Target, a dinitrogenase iron-molybdenum cofactor biosynthesis protein (possibly a single domain): MRVCVATSGSGGMKDYVSPVFGRCPTFTVIDLEGSRIKNVTVMQNFASMLGGAGIQATQMIANSGCNVVIAGSFGPNSSQILSMTRMDVRLYPPMPVENAIDLFNRGMLQPIFAMPISPYYVR

Starting nanobody, numbered sequentially rather than by an antibody scheme: QVQLQESGGGLVQAGGSLRLSCAASGYTGSFYAMGWYRQAPGKEREFVAAILSSGVTVYADSVKGRFTISRDNAKNTVYLQMNSLKPEDTAVYYCAAYEIRGGYHDYWGQGTQVTVSS

Co-folded model of the target and the binder:
Amino acid sequence: MRVCVATSGSGGMKDYVSPVFGRCPTFTVIDLEGSRIKNVTVMQNFASMLGGAGIQATQMIANSGCNVVIAGSFGPNSSQILSMTRMDVRLYPPMPVENAIDLFNRGMLQPIFAMPISPYYVR
Amino acid sequence: QVQLQESGGGLVQAGGSLRLSCAASGYTGSFYAMGWYRQAPGKEREFVAAILSSGVTVYADSVKGRFTISRDNAKNTVYLQMNSLKPEDTAVYYCAAYEIRGGYHDYWGQGTQVTVSS
């Protein structure tokens, strides 16, 4: 399983979940085997410098083979595309990536969609 | 318009306990998440704990097992129970609240000093 976390700084497990998806400076990519971290990679988000940053970032994440995307919020264009790709989308407030992965691993044991619709789909 | 007010800080001896409270005013809904951050002199602000509207909690490793975050959604109030306090916990503690309906917004309190003497 590949988890992509929007990160606010230079990336890595100690960096913070970005409050925004499309214009975050980096993505921290974690390969999980079950709950076990197998690999951590940082991607520069060149889409942040483009028009339509949310759309471009979404395409980059889809092309990277990510199964899960984590950020504090997603814009309407990103939300629409992500809903069509069946990607697991998690909205977490700012916290270190290591804590976000712990929270995500605990959420794997619970029906996330048994809760109200994620805020990024509400209008 | 939205204001967060922390209370409960102070001076305590190592091994002691404090309970912080943070009440939100000027907001009629429930925040998506509320949390606590802290900043010691000469250091960057760091994450302490957060609680989602679902009740799910997450803690920084340095406070797991010692601190407990909880909330009262009816009052838009978040609490931090801090037990087994250490001098390393000395910091200004900030409450934060997060709203994402209608776009991302964060709100911050003024901070409350916690000082743990050895």
């Amino acid at each position: 399983m590949r988890v992509c976390v929007a990160t606010s700084g230079s990336g890595g497990m100690k960096d913070y979940v970005s409050p925004v998806f499309g214009r975050c400076p980096t993505f921290t990519v974690i390969d999980l085997e079950g709950s076990r971290i197998k690999n951590v990679t940082v991607m520069q988000n060149f889409a942040s410098m483009l028009g339509g940053a949310g759309i471009q970032a979404t395409q980059m994440i889809a092309n990277s083979g990510c199964n899960v995307v984590i950020a504090g919020s997603f814009g309407p264009n990103s939300s629409q595309i992500l809903s069509m790709t069946r990607m697991d989308v998690r909205l977490y407030p700012p916290m270190p990536v290591e804590n976000a992965i712990d929270l995500f691993n605990r959420g794997m044991l619970q029906p996330i969609f048994a809760m109200p619709i994620s805020p990024y789909y509400v209008r | 318009q939205v204001q967060l007010q922390e209370s409960g800080g102070g001076l305590v001896q190592a091994g002691g306990s404090l309970r912080l409270s943070c009440a939100a005013s000027g907001y009629t809904g429930s925040f998506y998440a509320m949390g606590w951050y802290r900043q010691a002199p000469g250091k960057e602000r760091e994450f302490v704990a957060a609680i989602l509207s679902s009740g799910v909690t997450v803690y920084a490793d340095s406070v797991k097992g010692r601190f407990t975050i909880s909330r009262d959604n009816a009052k838009n109030t978040v609490y931090l129970q801090m037990n087994s306090l250490k001098p390393e916990d000395t910091a200004v503690y900030y409450c934060a609240a997060y709203e994402i309906r209608g776009g991302y917004h964060d709100y911050w309190g003024q901070g409350t000093q916690v000082t743990v003497s050895s």

The site centered on the target's Pro93–Pro96 loop and the preceding strand residues Leu91 and Tyr92. It also included a helix bearing Asn99, Asp102, Leu103 and Arg106, and loop residues such as Tyr16, Pro19 and Ser73. All three binder CDRs made contact, as did framework residues Tyr37, Phe47 and Lys64. All structures and outcomes below were computed, not measured. Each variant was compared with the parent sequence, meaning the best design up to that point.

## Variant 1: Leu52Ile and Tyr104Val

In the starting binder, Leu52 of CDR2 packed against target Pro93, and Tyr104 of CDR3 against Pro19 and Ser73. Once both substitutions were in the sequence, predicted affinity was much lower. No reliable binding mode emerged. Valine may have been too short to replace the aromatic ring, although its effect could not be separated from that of Ile52.

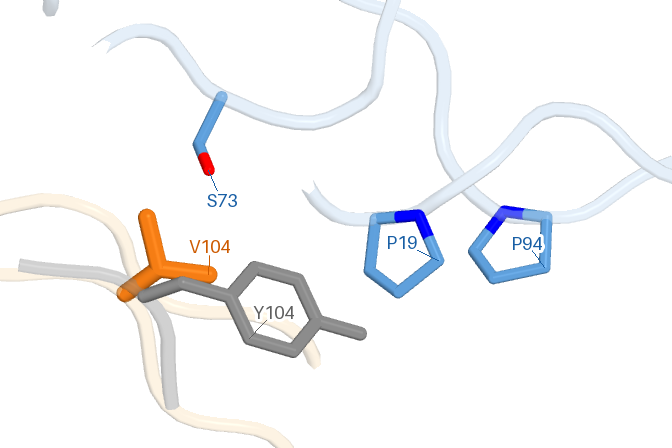
Tyr104Val overlaid on the parent pose near Pro19, Ser73 and Pro94, with the old side chain gray, the new one orange and target residues blue. In every panel, a dashed line is a polar contact in that particular model; some don't hold up in repeat predictions, and the text doesn't count them.

## Variant 2: Ala33Pro

Ala33 of CDR1 lay against target Pro93. For Ala33Pro, the model expected binding to fall sharply. The binder could not be placed with confidence. Proline removes a backbone NH and restricts the chain, which may have distorted this close approach to the target.

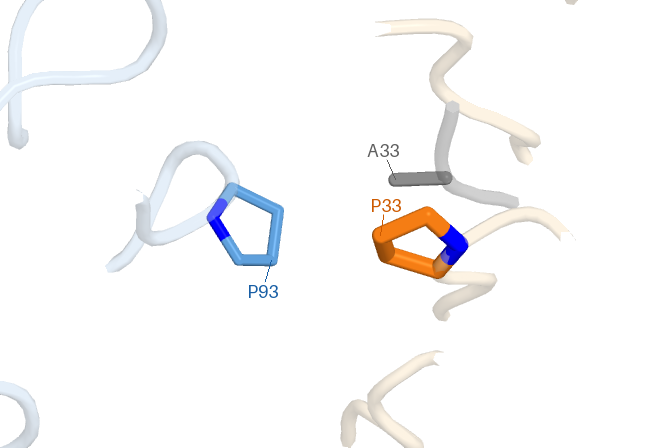
Ala33Pro beside target Pro93.

## Variant 3: Tyr59Phe and Tyr98Arg

Tyr59 of CDR2 hydrogen-bonded through its backbone to target Asn99, while Tyr98 of CDR3 rested on Pro93 and Pro94. In short, the pair likely bound far worse, and its position on the target was uncertain. Phenylalanine could in principle keep a backbone hydrogen bond, making the lost ring at position 98 the more plausible cause.

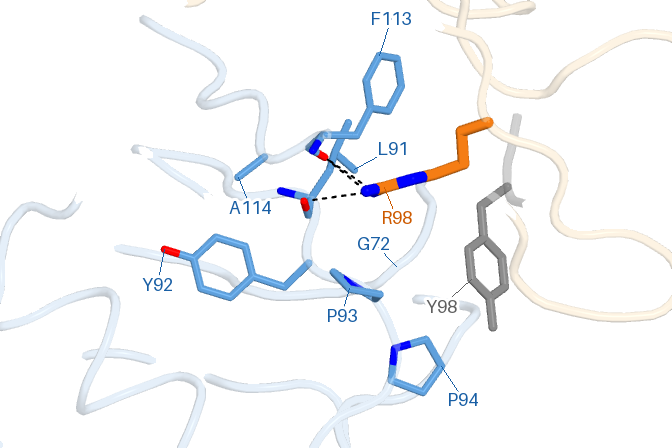
Tyr98Arg among target residues including Tyr92, Pro93 and Pro94.

## Variant 4: Tyr98Arg

Here only the binder tyrosine covering target Pro93 and Pro94 was replaced. The predicted effect was strongly unfavorable, again without a dependable pose. This substitution was therefore sufficient to cause a large loss. Aromatic faces stack well on proline rings, and a flexible, charged arginine probably made a poor replacement.

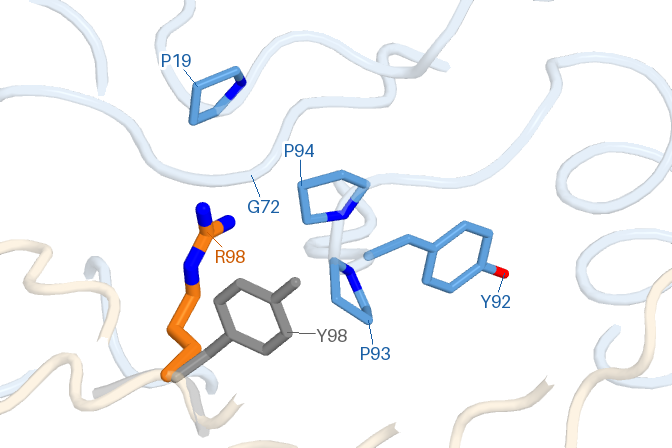
Tyr98Arg overlaid on the parent pose near target Tyr92, Pro93 and Pro94.

## Variant 5: Thr57Arg and Val58Tyr

In CDR2, the backbone of Thr57 hydrogen-bonded to target Arg106, and Val58 packed against Met95 and Asn99. With both substitutions in place, computed affinity was far lower. No convincing complex was obtained. Arg57 may have been repelled by Arg106, or Tyr58 may have crowded the helix, but neither was tested alone.

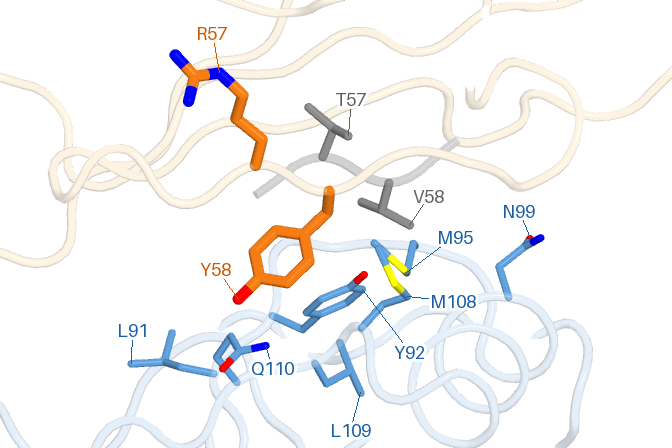
Thr57Arg and Val58Tyr with target residues including Met95, Asn99 and Gln110.

## Variant 6: Leu52Ile

Binder Leu52, which contacted target Pro93, was now replaced on its own. The model expected binding to fall, though less steeply than in variant 1. The pose was unresolved, leaving no contacts to explain the decline. Isoleucine branches closer to the backbone than leucine, and that shape may have fitted poorly in this sequence context.

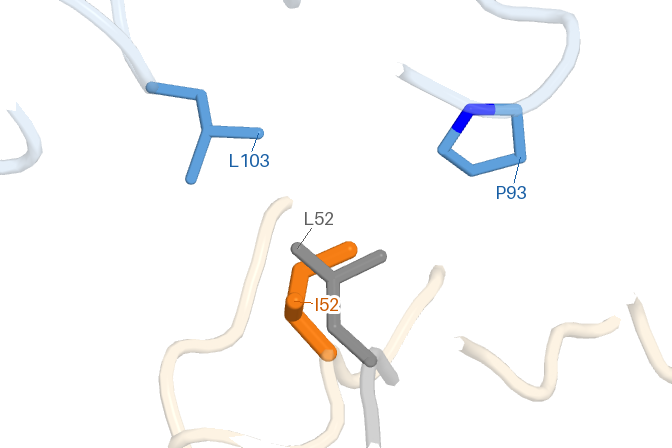
Leu52Ile near target Pro93 and Leu103.

## Variant 7: Val56Leu

Val56 of CDR2 only grazed target Leu103 and Arg106. The predicted result of Val56Leu was better binding. Leu56 packed against Leu103 and Gln110, and binder Leu52 gained contacts with Tyr92 and Leu103. The longer side chain probably reached nonpolar surface that valine could not, helping CDR2 settle against the helix. This variant became the parent sequence.

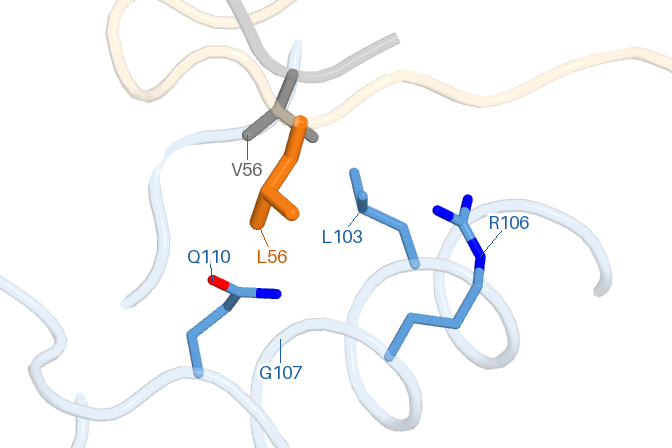
Val56Leu beside target Leu103, Arg106 and Gln110.

## Variant 8: Ala50Ile and Val58Lys

Ala50 of CDR2 made marginal contact with target Pro93, while Val58 sat against Met95, Asn99 and Leu103. Together, the substitutions were computed to be highly unfavorable. The binder adopted a different pose, with Ile50 on target Phe46 and Met49, and Lys58 on Met49. Added bulk at position 50 or positive charge at 58 may have made the original site harder to occupy.

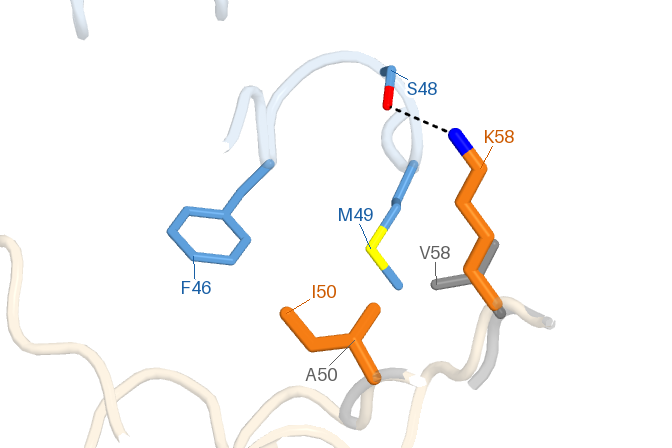
Ala50Ile and Val58Lys near target Phe46, Ser48 and Met49, with the parent binder overlaid on the variant's pose.

## Variant 9: Leu52Ile and Gly55Arg

In the parent sequence, Leu52 packed against target Tyr92 and Leu103, and Gly55, also in CDR2, had no consistent target contact. Once the pair was introduced, predicted affinity was higher. Ile52 lay against Tyr92 and Pro93, while Arg55 formed no stable contact. Binder Tyr32 exchanged a hydrogen bond to the Gly72 backbone for one to the Leu91 backbone.

Because Leu52Ile alone had been detrimental in the starting binder, its effect may have depended on Leu56, Arg55 or both. The contacts did not establish which substitution produced the gain. Both were carried forward.

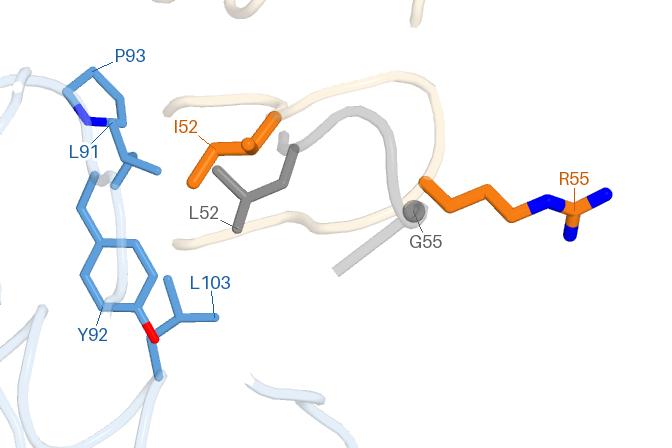
Leu52Ile and Gly55Arg with target Leu91, Tyr92, Pro93 and Leu103.

## Variant 10: Tyr98Ile and Ile100Val

Tyr98 covered target Pro93 and Pro94, whereas Ile100, further along CDR3, brushed Gly72, Ser73, Leu91 and Tyr121. For this pair, the model expected a steep drop in binding. No pose was well supported. Together with variant 4, this suggested that position 98 needed a flat ring rather than hydrophobicity alone, although Val100 may have contributed.

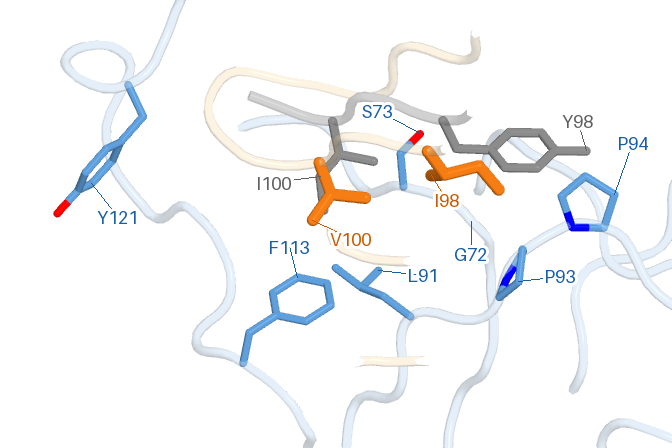
Tyr98Ile and Ile100Val near target Ser73, Leu91, Pro93 and Pro94.

## Variant 11: Tyr32Leu and Ile100Leu

Tyr32 of CDR1 packed against target Leu91 and hydrogen-bonded to its backbone, while Ile100 touched Leu91 and its surroundings only lightly. The forecast was much worse binding. Leu100 packed against Leu91, but Leu32 scarcely reached it, and the hydrogen bond disappeared. Losing the tyrosine's ring and hydroxyl probably outweighed the new packing, though the substitutions were not separated.

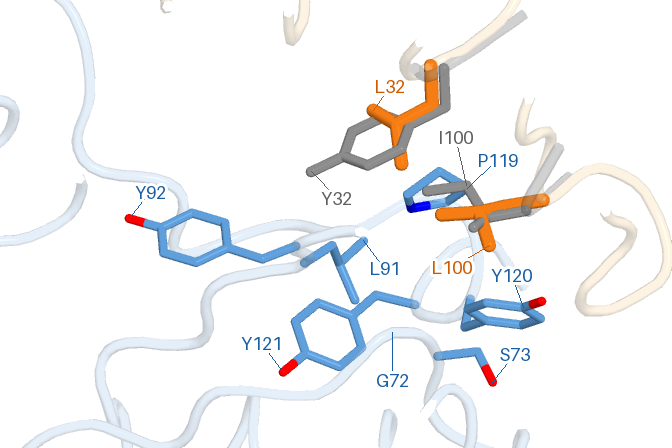
Tyr32Leu and Ile100Leu near target Gly72, Ser73, Leu91 and Tyr92.

## Variant 12: Ile52Asp and Thr57Ser

Binder Ile52 contacted target Tyr92 and Pro93, and Thr57 made its backbone hydrogen bond to Arg106. The modelled effect of the two substitutions was strongly unfavorable, and no clear binding mode remained. Serine could retain the backbone interaction, so the likelier cause was the cost of burying aspartate against a largely nonpolar patch.

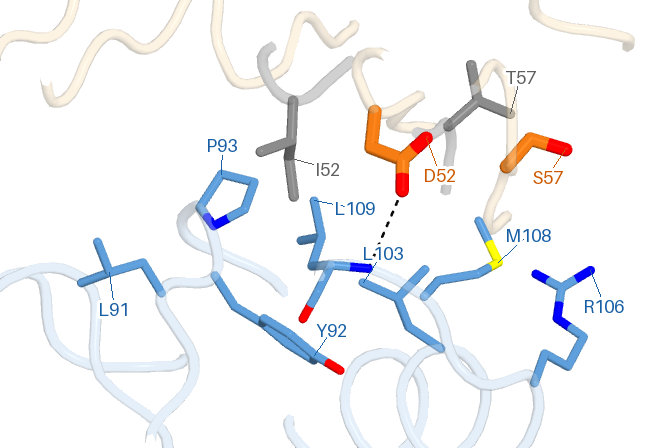
Ile52Asp and Thr57Ser with target Tyr92, Pro93, Leu103 and Arg106.

## Variant 13: Tyr98Phe and Ile100Pro

These substitutions again replaced the CDR3 tyrosine on target Pro93 and Pro94 and the loosely engaged isoleucine near Ser73. With both present, affinity was predicted to be higher. Phe98 kept the contacts with both prolines, indicating that the hydroxyl was dispensable, and Pro100 packed against Ser73. Proline may also have stiffened CDR3 in a suitable shape, but neither substitution could be credited alone. The pair entered the parent sequence.

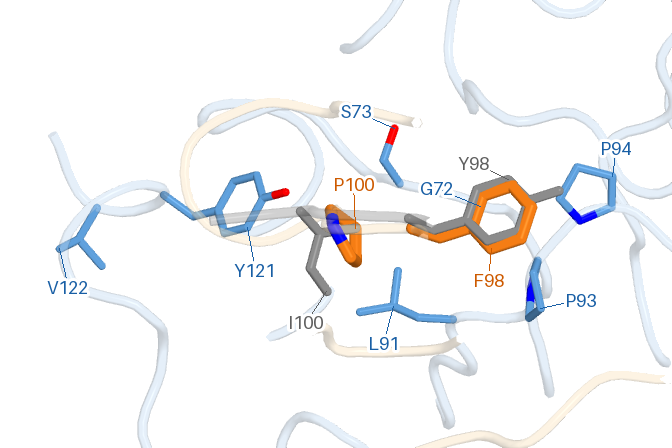
Tyr98Phe and Ile100Pro near target Ser73, Pro93 and Pro94.

## Variant 14: Ile52Met

Binder Ile52 rested on target Tyr92 and Pro93. For Ile52Met, the model expected binding to hold roughly steady. Met52 kept Pro93 and traded Tyr92 for Leu103. Elsewhere, binder Leu56, Pro100 and Tyr104 picked up contacts with Leu103, Leu91 and Gly72, respectively. The patch apparently accommodated another hydrophobic shape without net benefit, and Ile52 was retained.

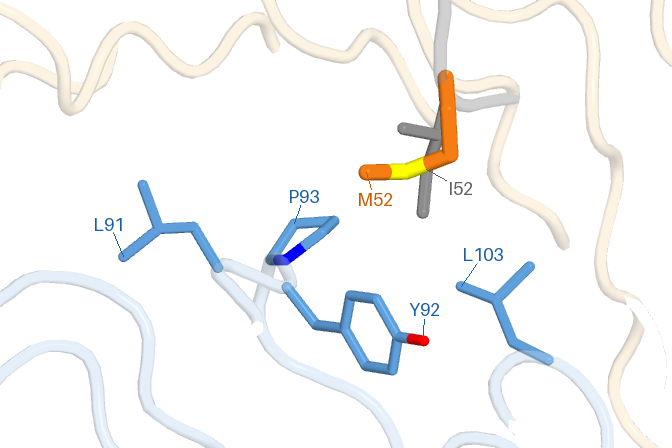
Ile52Met beside target Tyr92, Pro93 and Leu103.

## Variant 15: Val58Glu and Gly102Ser

Binder Val58 packed against target Met95, Asn99 and Leu103, and Gly102 of CDR3 skimmed Ser118 and Tyr121. Overall, binding was likely about the same. Glu58 preserved the packing and added a hydrogen bond to Asn99 and a salt bridge to Arg106, but also lay close to target Asp102. Ser102 had no lasting contact. Repulsion from Asp102 and the cost of desolvating glutamate may have offset the new bonds. Neither substitution was kept.

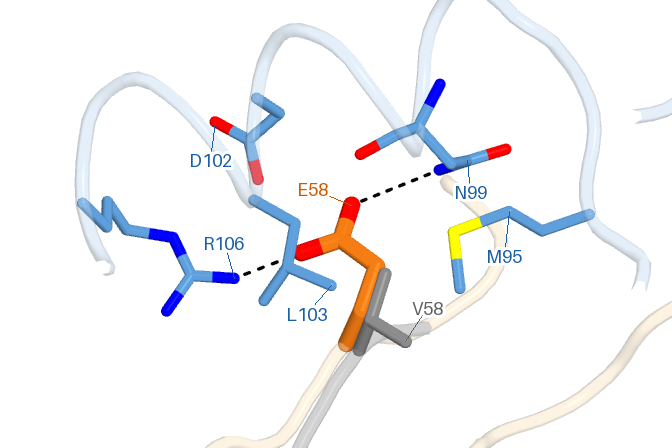
Val58Glu with target Met95, Asn99, Asp102, Leu103 and Arg106.

## Variant 16: Gly102Tyr

Binder Gly102, at the fringe of target Ser118 and Tyr121, was replaced by tyrosine. The substitution had essentially no predicted effect. Like serine, tyrosine made no persistent contact, suggesting that side chains here pointed toward solvent. The parent sequence was unchanged.

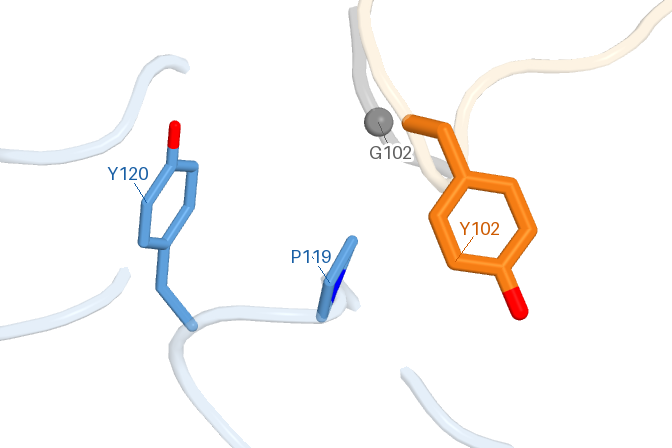
Gly102Tyr near target Pro119 and Tyr120.

## Final design and target preferences

The best design was variant 13, carrying Leu52Ile, Gly55Arg, Val56Leu, Tyr98Phe and Ile100Pro. It had a confidently modelled interface and was predicted to bind far better than the starting nanobody.

Final sequence: QVQLQESGGGLVQAGGSLRLSCAASGYTGSFYAMGWYRQAPGKEREFVAAIISSRLTVYADSVKGRFTISRDNAKNTVYLQMNSLKPEDTAVYYCAAFEPRGGYHDYWGQGTQVTVSS

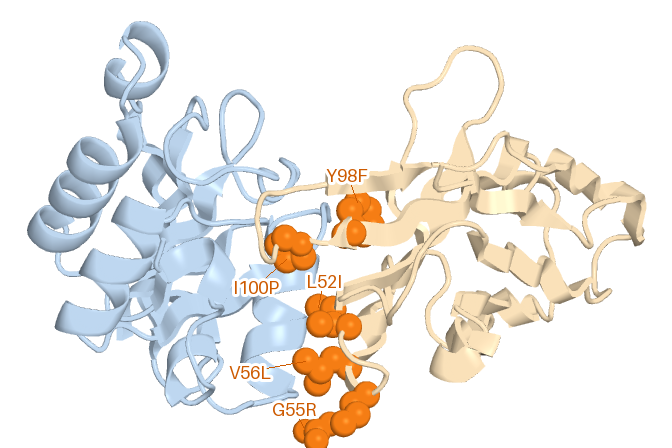
The final complex, with the target pale blue, the binder pale orange and side chains that differ from the start as orange spheres.

The predictions favored nonpolar coverage of the target's Leu91–Pro96 segment. In the binder, this meant an aromatic ring at position 98 over Pro93 and Pro94, alanine at 33, and isoleucine or methionine at 52, with isoleucine's fit apparently depending on its neighbors. Tyr32 supplied both packing and a hydrogen bond at Leu91, while Pro100 and Tyr104 covered the Ser73 region. Leucine was preferred to valine at 56, although its packing was not consistent in the final model.

Along the target helix, the favored designs kept backbone hydrogen bonds from binder positions 57 and 59 to Arg106 and Asn99, and a salt bridge from Lys64 to Asp102. Position 58 accepted valine or glutamate, and position 102 tolerated varied side chains without gain. Framework Tyr37 on Pro94 and Phe47 on Tyr16, Met95 and Pro96 also carried the interface but were never varied.

The predictions argued most clearly against proline at binder position 33 and arginine at 98. On the weaker evidence of paired substitutions, they also disfavored aspartate at 52, arginine at 57, added bulk at 50, tyrosine or lysine at 58, and aliphatic replacements for the rings at 32, 98 and 104.